Q: A phenylalanine on one of the target's helices sits amid the site this nanobody faces. The target is a Strongyloidea protein annotated as an ATP-dependent RNA helicase PRP5/DDX46/KHDC4 KH domain-containing protein, possibly just one domain of it.

Target: MTSQEEEWQYFEEELDINDFPQQVRYRVCSRESLGHISEFADVGISVKGSHYPPGKEPKDGERKLYLLLEARHERNLKCAKEEIVRIMKDAFRQLTAQMQRGGPSGRYKVF

Starting nanobody: QVQLQESGGGLVQAGGSLRLSCAASGNTFSLLIMGWYRQAPGKEREFVAAIFGSELINYADSVKGRFTISRDNAKNTVYLQMNSLKPEDTAVYYCASLNTGYWGQGTQVTVSS

Computed backbone of the complex, before any changes:
Amino acid sequence: MTSQEEEWQYFEEELDINDFPQQVRYRVCSRESLGHISEFADVGISVKGSHYPPGKEPKDGERKLYLLLEARHERNLKCAKEEIVRIMKDAFRQLTAQMQRGGPSGRYKVF
Amino acid sequence: QVQLQESGGGLVQAGGSLRLSCAASGNTFSLLIMGWYRQAPGKEREFVAAIFGSELINYADSVKGRFTISRDNAKNTVYLQMNSLKPEDTAVYYCASLNTGYWGQGTQVTVSS
Repeated sequence: MTSQEEEWQYFEEELDINDFPQQVRYRVCSRESLGHISEFADVGISVKGSHYPPGKEPKDGERKLYLLLEARHERNLKCAKEEIVRIMKDAFRQLTAQMQRGGPSGRYKVF
Repeated sequence: QVQLQESGGGLVQAGGSLRLSCAASGNTFSLLIMGWYRQAPGKEREFVAAIFGSELINYADSVKGRFTISRDNAKNTVYLQMNSLKPEDTAVYYCASLNTGYWGQGTQVTVSS
């Protein structure tokens, strides 16, 4: 090997998030969460596509909402995915706590 | 619109088990946040369990380790497996679709000592 640089590798993964509840999507896609995930797992993370509600399909050339993860090592992608899941679970817990106050006669706002 | 129908309630002795079912009508069952709530006489309704997909599950602390929520998308049904039942679990149990705000009529669970 005659490279002048350290061996460089590139790994990427796309995570579909379109169908998660709005509060979960907003939490994961927030600037705070993206910055945290990027720093925590040493990954590039980008929000791609657009959200499409149930029963609606993307227009030509468009994609449903997903996260693009990019890293120098596969272990960084794994770490990022685990952290994303942790953030999603926390958002889900908060969502279900909010709905606990509602009821048959009440209405909820889903974020 | 989503219609929810609970079944499986009844009388059971303490330490016993019971499985509640909630059949949902309508499209897109796999996208619903399904949950179980319960209300005992004279008390406020309380959260029991909720599920979205296969990965997002939450339980109230009072039922962790004893109750299991699950779903069968082919049957448009959510389940609550209740083990090690206590008299304190006596309540009307309601199924709910949390992201749409629809509730079932409830099913009575009575746990005798």

Where does that phenylalanine fit in?

A: It is the target's F92, contacted by the binder's I33 in CDR1 and A50, F52, L56 and N58 in CDR2. Numbering runs sequentially along each chain, without an antibody scheme. Every structure and effect described here is computed, not measured.

Q: The binder's L31 in CDR1 rests on target D19 and P54, and L98 in CDR3 on target M99. What happens to binding with L31->F/L98->S?

A: Predicted binding deteriorates. Both new residues keep the same partners. Serine offers methionine less nonpolar surface, but the phenylalanine could also be responsible.

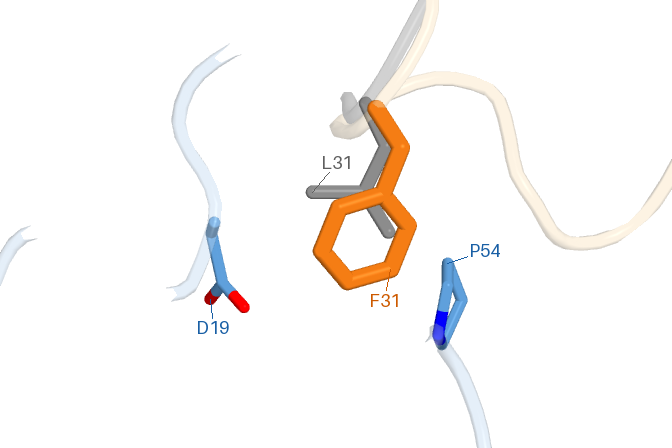
L31->F beside target D19 and P54, with the old side chain gray, the new one orange and target residues blue. The close-ups each come from a single predicted structure, whose polar contacts are dashed; a bond that most other predictions lack is treated as absent in the text.

Q: In CDR1, T28 grazes target P54, while I33 lies against target P21 and F92. Does T28->L/I33->D enhance binding?

A: No, predicted binding falls sharply, and no reliable pose emerges. Burying aspartate against nonpolar rings is a plausible cost, though this step does not isolate it.

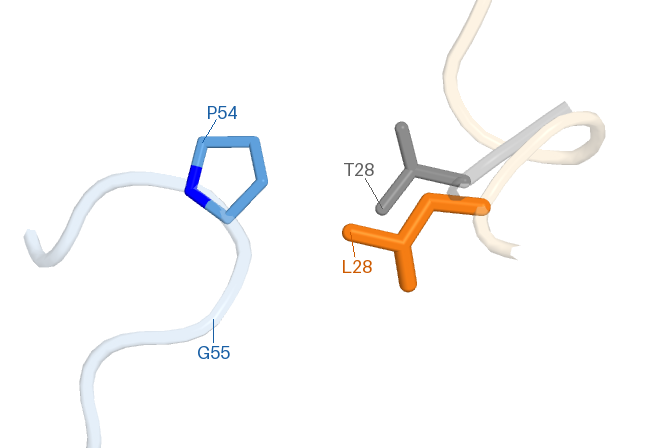
T28->L overlaid on the earlier pose, near target P54 and G55.

Q: L98 rests on target M99, which the binder's N99 only brushes. If we make L98->Q/N99->S, do we lose affinity?

A: Yes, predicted affinity drops steeply. The binder cannot be placed with confidence. Glutamine may suit the methionine less well than leucine does, but either replacement could matter.

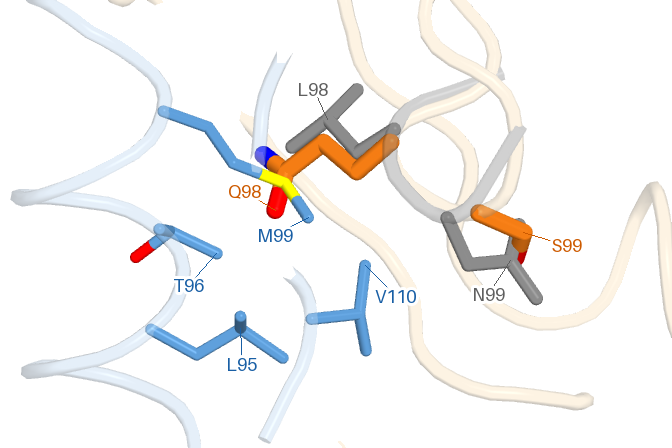
L98->Q/N99->S overlaid on the earlier pose, near target L95, T96, M99 and V110.

Q: G53 in CDR2 has no consistent target contact. Say we engineer G53->R into the binder. Gain, loss or no real change?

A: A large predicted loss, with no dependable pose. Glycine may allow a tight turn beside the binder's F52, or leave space that arginine would overfill.

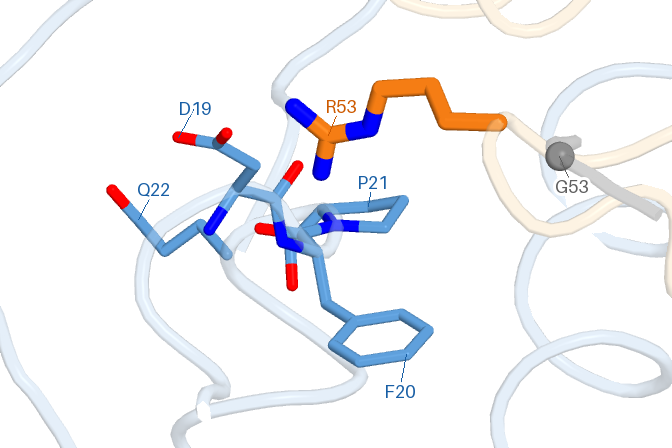
G53->R overlaid on the earlier pose, near target D19, F20, P21 and Q22.

Q: I51 in CDR2 only skims target F92. What would you expect I51->K to do to the strength of binding?

A: Probably strengthen it, so K51 enters the baseline. Lysine also just skims target F92, and the contacts do not explain the gain.

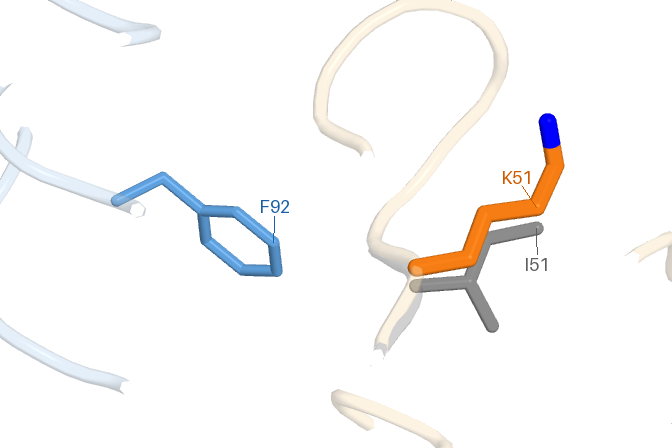
I51->K beside target F92.

Q: The binder's F52 lies against target F20, P21 and F92, and L56 against target F20, M88, K89 and F92. What happens with F52->V/L56->R?

A: Predicted binding deteriorates badly, and the pose becomes uncertain. Removing a ring and adding a charge near target K89 could each disrupt this largely hydrophobic patch.

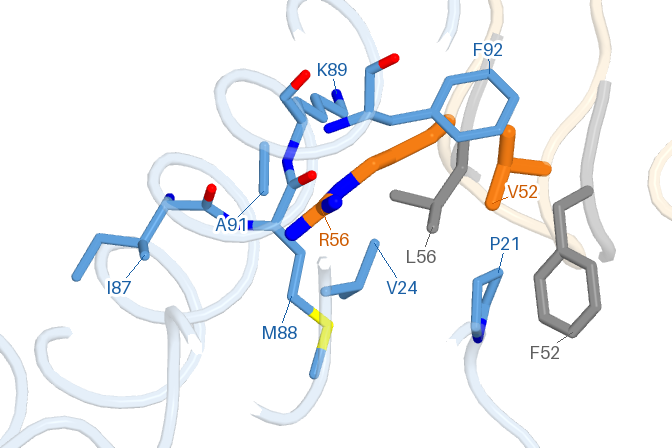
F52->V/L56->R overlaid on the earlier pose, near target P21, M88, K89 and F92.

Q: With the binder's T28 grazing target P54 and L98 on target M99, does T28->I/L98->A enhance binding?

A: No, it greatly reduces predicted binding. I28 makes no lasting contact, while A98 still meets target M99. The binder shifts, and its framework Y37 and F47 gain hydrogen bonds to target T96 and Q100. Every replacement of L98 so far accompanies a loss, suggesting that leucine's nonpolar bulk helps, though none comes alone.

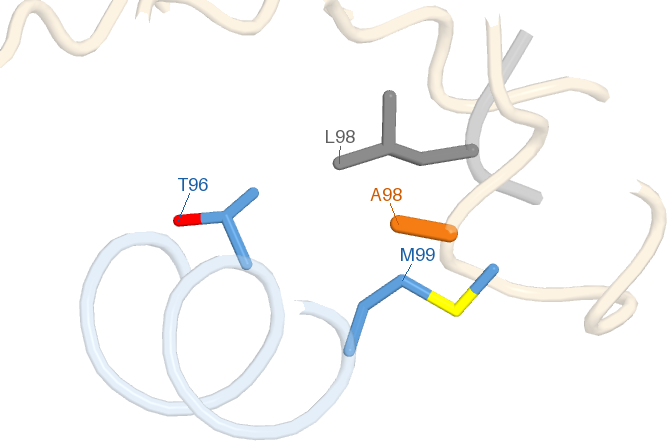
L98->A beside target T96 and M99.

Q: In CDR2, E55 lightly touches target V85 and K89. N58 lies against target F92 and R93 and hydrogen-bonds to target T96. Do we lose affinity with E55->D/N58->F?

A: Yes, predicted affinity falls a long way, with no trustworthy pose. Phenylalanine cannot make asparagine's hydrogen bond, which may matter, although shortening the acid could contribute too.

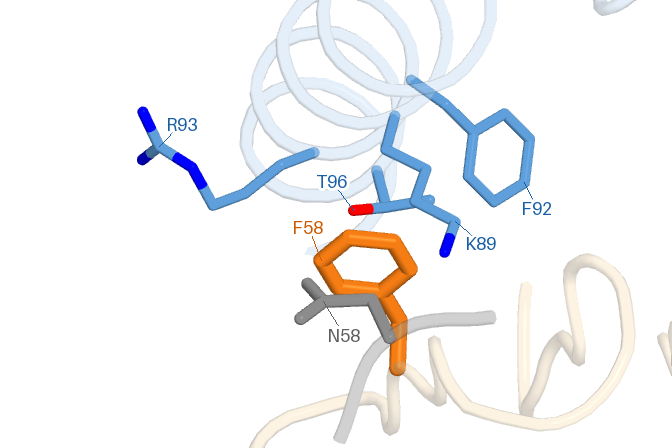
N58->F beside target K89, F92, R93 and T96.

Q: L31 meets target D19 and P54, and L56 spans target F20, M88, K89 and F92. Gain, loss or no real change from L31->Y/L56->I?

A: A large predicted loss. Y31 keeps its partners and adds a hydrogen bond to target D19, but I56 retains only target F92. Despite some new contacts elsewhere, the binder's N58 loses its bond to target T96. Isoleucine branches nearer the backbone and may lack leucine's reach into the patch.

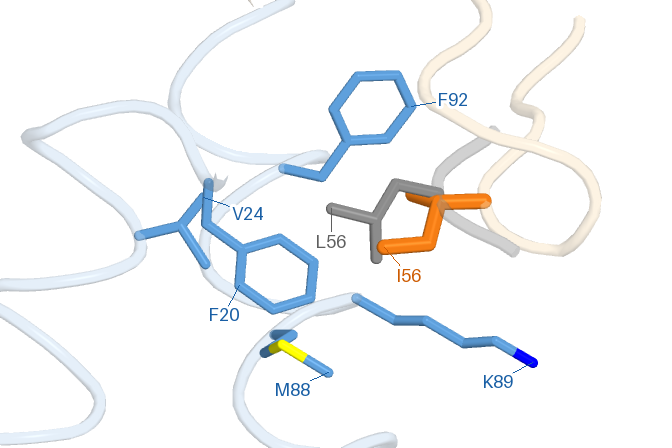
L56->I among target F20, V24, M88, K89 and F92.

Q: N58 contacts target F92, R93 and T96, while T100 in CDR3 has no regular partner. What would you expect from N58->E/T100->W?

A: Probably much weaker binding. The pose shifts, and W100 finds no stable contact. E58 stays on target F92 and forms a salt bridge with target R93, but gives up the hydrogen bond to target T96. That may be a poor exchange, or the bulky tryptophan may disturb CDR3.

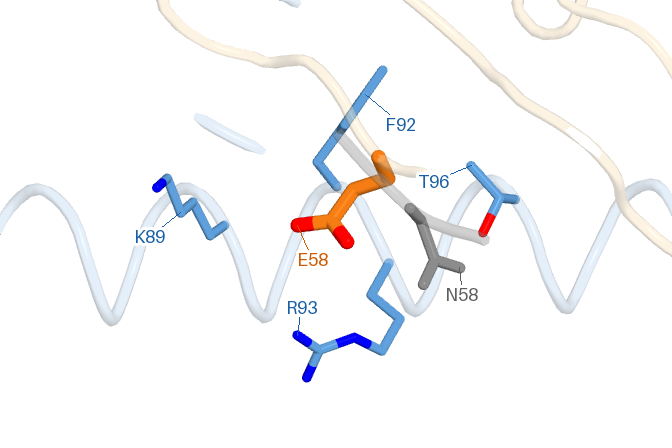
N58->E beside target K89, F92, R93 and T96.

Q: G101 in CDR3 just brushes target K109. What happens to binding with G101->N?

A: It probably deteriorates. N101 brushes target M99 instead, and the binder's Y37 gains a hydrogen bond to the backbone of target T96. The contacts offer no clear cause for the loss.

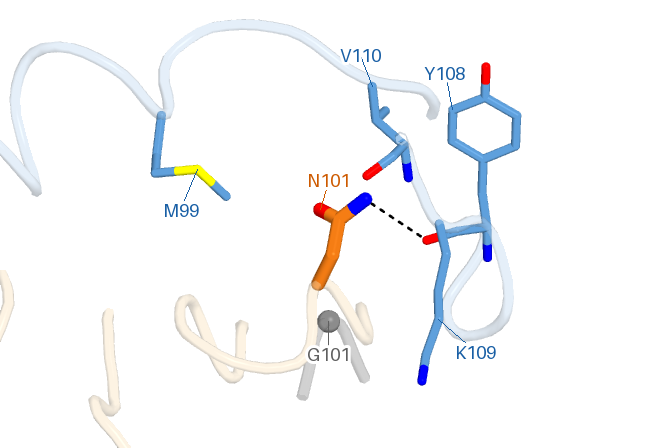
G101->N near target M99, Y108, K109 and V110.

Q: Starting again from that glycine by target K109, does G101->D enhance binding?

A: No, it reduces predicted binding. Aspartate forms no salt bridge with the lysine, or any persistent target contact. Since the neutral and the charged side chain both lose, the loop may need glycine's small size or backbone freedom.

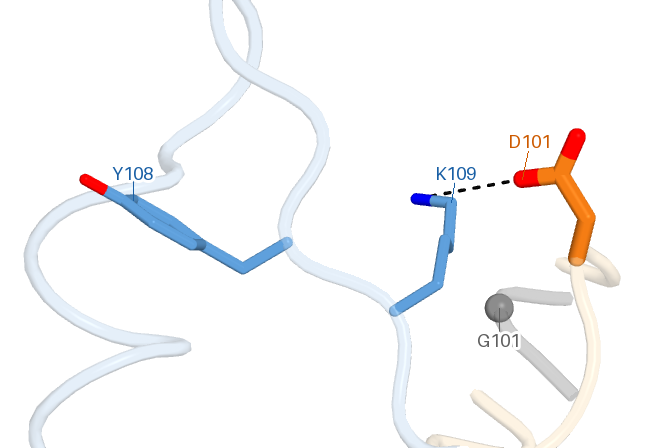
G101->D near target Y108 and K109.

Q: The binder's F52 sits against target F20, P21 and F92. If we make F52->M, do we lose affinity?

A: Yes, predicted affinity falls heavily. Methionine keeps target F20 and F92 but loses P21. The binder shifts, gaining framework contacts while its L31 leaves target D19 and its L56 leaves target F20. This lone replacement suggests that hydrophobicity is not enough, and that the flat, rigid ring helps seat the binder.

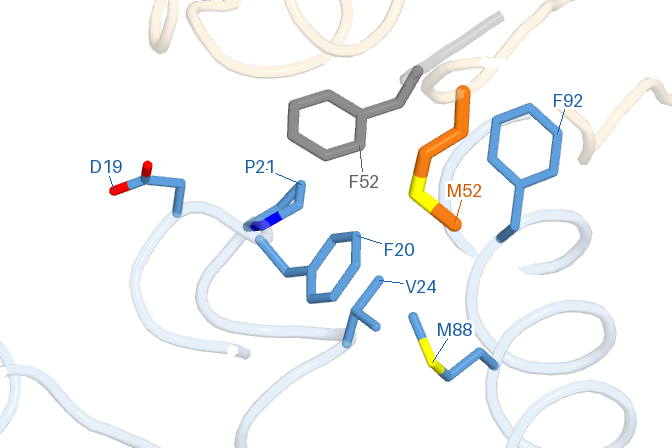
F52->M among target F20, P21, M88 and F92.

Q: I33 lies on target P21 and F92, and in this baseline the binder's N99 grazes target V110 and F111. Gain, loss or no real change from I33->N/N99->R?

A: A large predicted loss, without a credible pose. As with aspartate, a polar residue at 33 may be a poor match for those rings, though the arginine clouds the attribution.

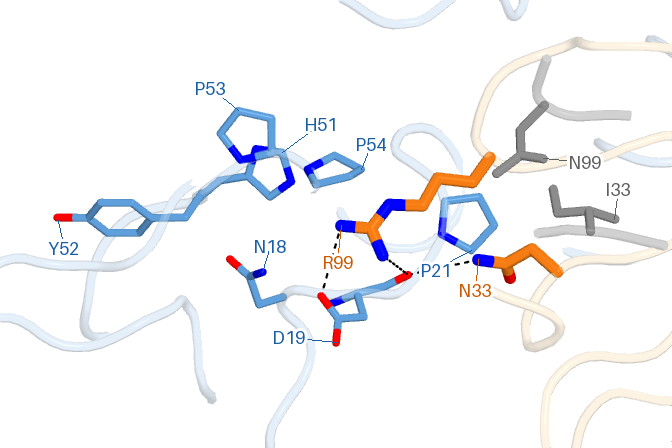
I33->N/N99->R with target D19, P21, Y52 and P54.

Q: N99 makes that light contact with target V110 and F111, and T100 has no steady one. What would you expect from N99->I/T100->N?

A: Probably far weaker binding, and the placement is unresolved. Such sparse original contacts explain little; the shape of CDR3 may depend on these residues.

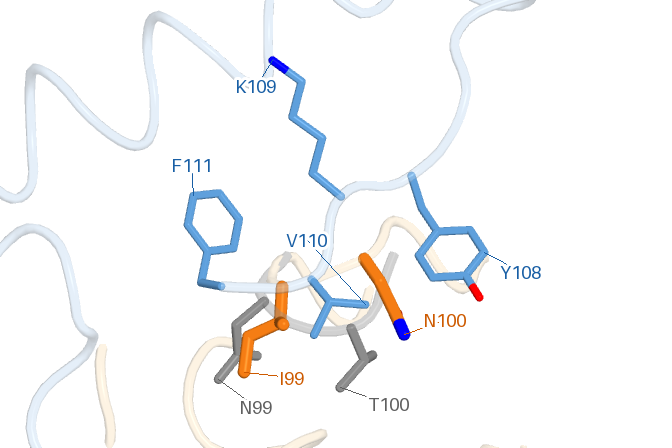
N99->I/T100->N overlaid on the earlier pose, near target Y108, K109, V110 and F111.

Q: L31 rests on target D19 and P54, with T100 still unpartnered. What happens with L31->I/T100->D?

A: Predicted binding deteriorates. I31 keeps both partners and adds target F111, while D100 only grazes target R107. An acid without a firm partner may be costly, but the two effects cannot be separated.

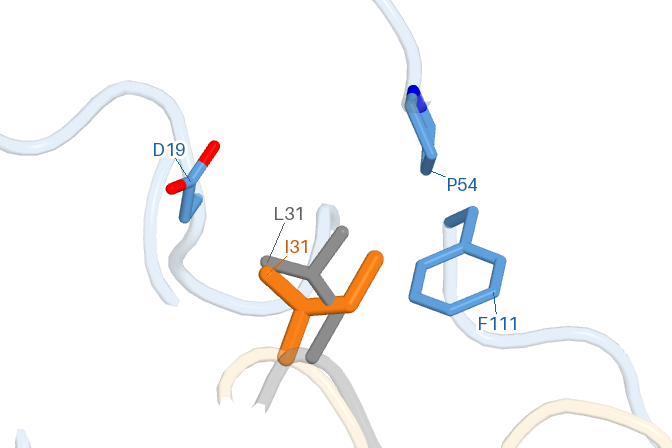
L31->I beside target D19, P54 and F111.

Q: The binder's F52 and L56 share target F20 and F92, with F52 also on P21 and L56 on M88 and K89. Does F52->Y/L56->A enhance binding?

A: No, predicted binding is greatly reduced, and no convincing pose remains. Tyrosine brings a hydroxyl into nonpolar surroundings, and alanine removes most of leucine's packing surface. Either could account for it.

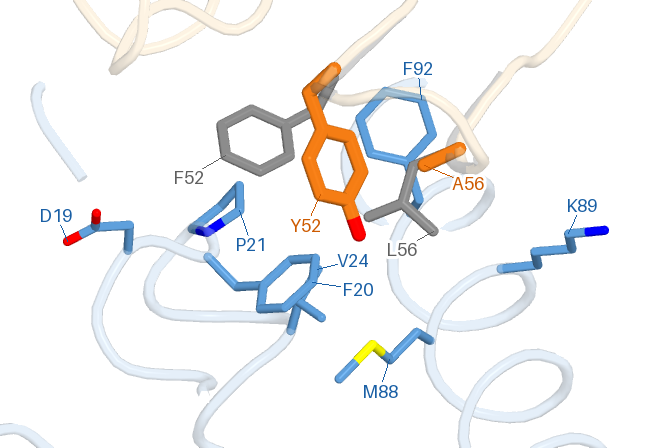
F52->Y/L56->A overlaid on the earlier pose, near target F20, P21, M88, K89 and F92.

Q: L56 contacts target F20, M88, K89 and F92, and N99 brushes target V110 and F111. Do we lose affinity with L56->F/N99->V?

A: Yes, predicted affinity drops markedly. F56 keeps leucine's partners and V99 settles against target F111, yet the pose shifts. New contacts form elsewhere, but the binder's L31 leaves target D19 and P54, and its A50 leaves target F92. The larger ring may pry the surfaces apart, or valine may reshape CDR3.

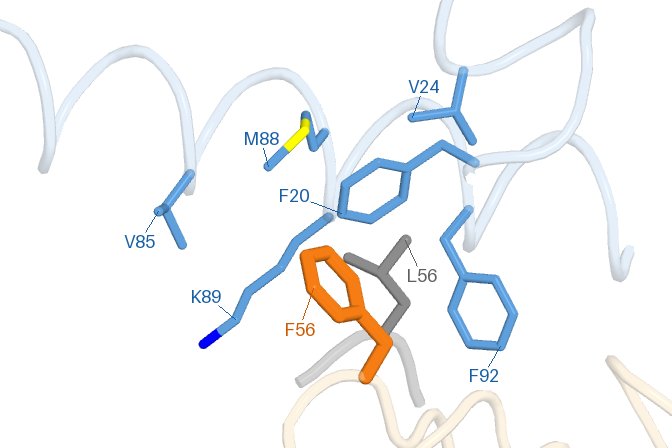
L56->F among target F20, V24, V85, M88, K89 and F92.

Q: L32 in CDR1 has no consistent target contact, and E55 only skims target V85 and K89. Gain, loss or no real change from L32->F/E55->F?

A: A large predicted gain, and both join the baseline. F32 lies against target F111, and F55 against target F20, V85, M88 and K89. The binder's L31 also reaches target F111, and its Y37 meets target G103 and P104. The rings probably cover unused nonpolar surface while sparing the existing core, though neither can take sole credit.

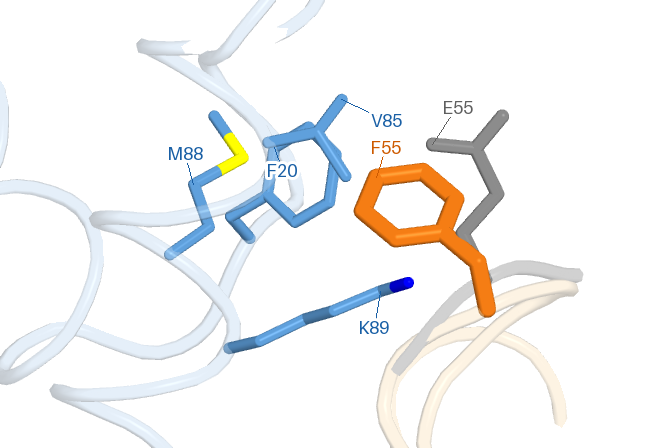
E55->F beside target F20, V85, M88 and K89.

Q: Which design comes out best overall?

A: The one carrying L32->F/I51->K/E55->F, with a confidently modelled interface and much stronger predicted binding than the start.

Final nanobody: QVQLQESGGGLVQAGGSLRLSCAASGNTFSLFIMGWYRQAPGKEREFVAAKFGSFLINYADSVKGRFTISRDNAKNTVYLQMNSLKPEDTAVYYCASLNTGYWGQGTQVTVSS

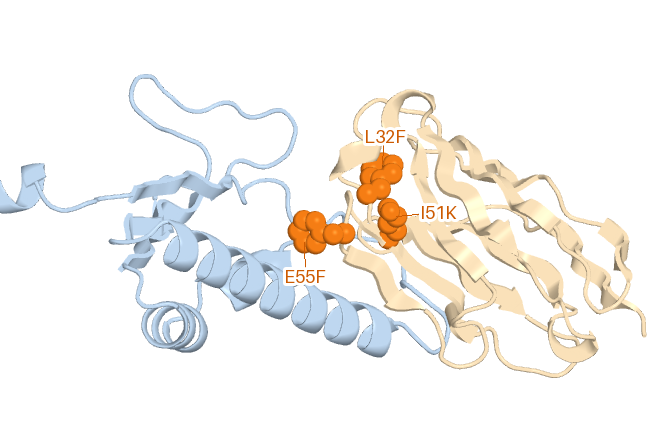
The final complex, with the target pale blue, the binder pale orange and side chains that differ from the start as orange spheres.

Q: What does this target want from a binder?

A: The predictions favor close-fitting hydrophobic side chains on the target patch formed by F20, P21, M88 and F92. The binder supplies a phenylalanine ring at 52, leucine at 56 and isoleucine at 33, with a neutral asparagine at 58 bonding to target T96. Only F52 among these is tested alone.

Around that core, they favor the pair of phenylalanines at binder positions 32 and 55, reaching target F111 and V85 respectively, and lysine at 51 for reasons that stay unclear. The binder's L31 covers target D19, P54 and F111, and its L98 covers target M99. Its N99, T100 and Y102 meet the target's tail from K109 to F111, while framework Y37, R45, F47 and W103 hold the target stretch from T96 to P104.

The predictions argue against polar, charged or differently shaped residues in the core, against shrinking L98, and against replacing the binder's G53 or G101. A new hydrogen bond or salt bridge is no assurance of better predicted binding when the established fit is disturbed.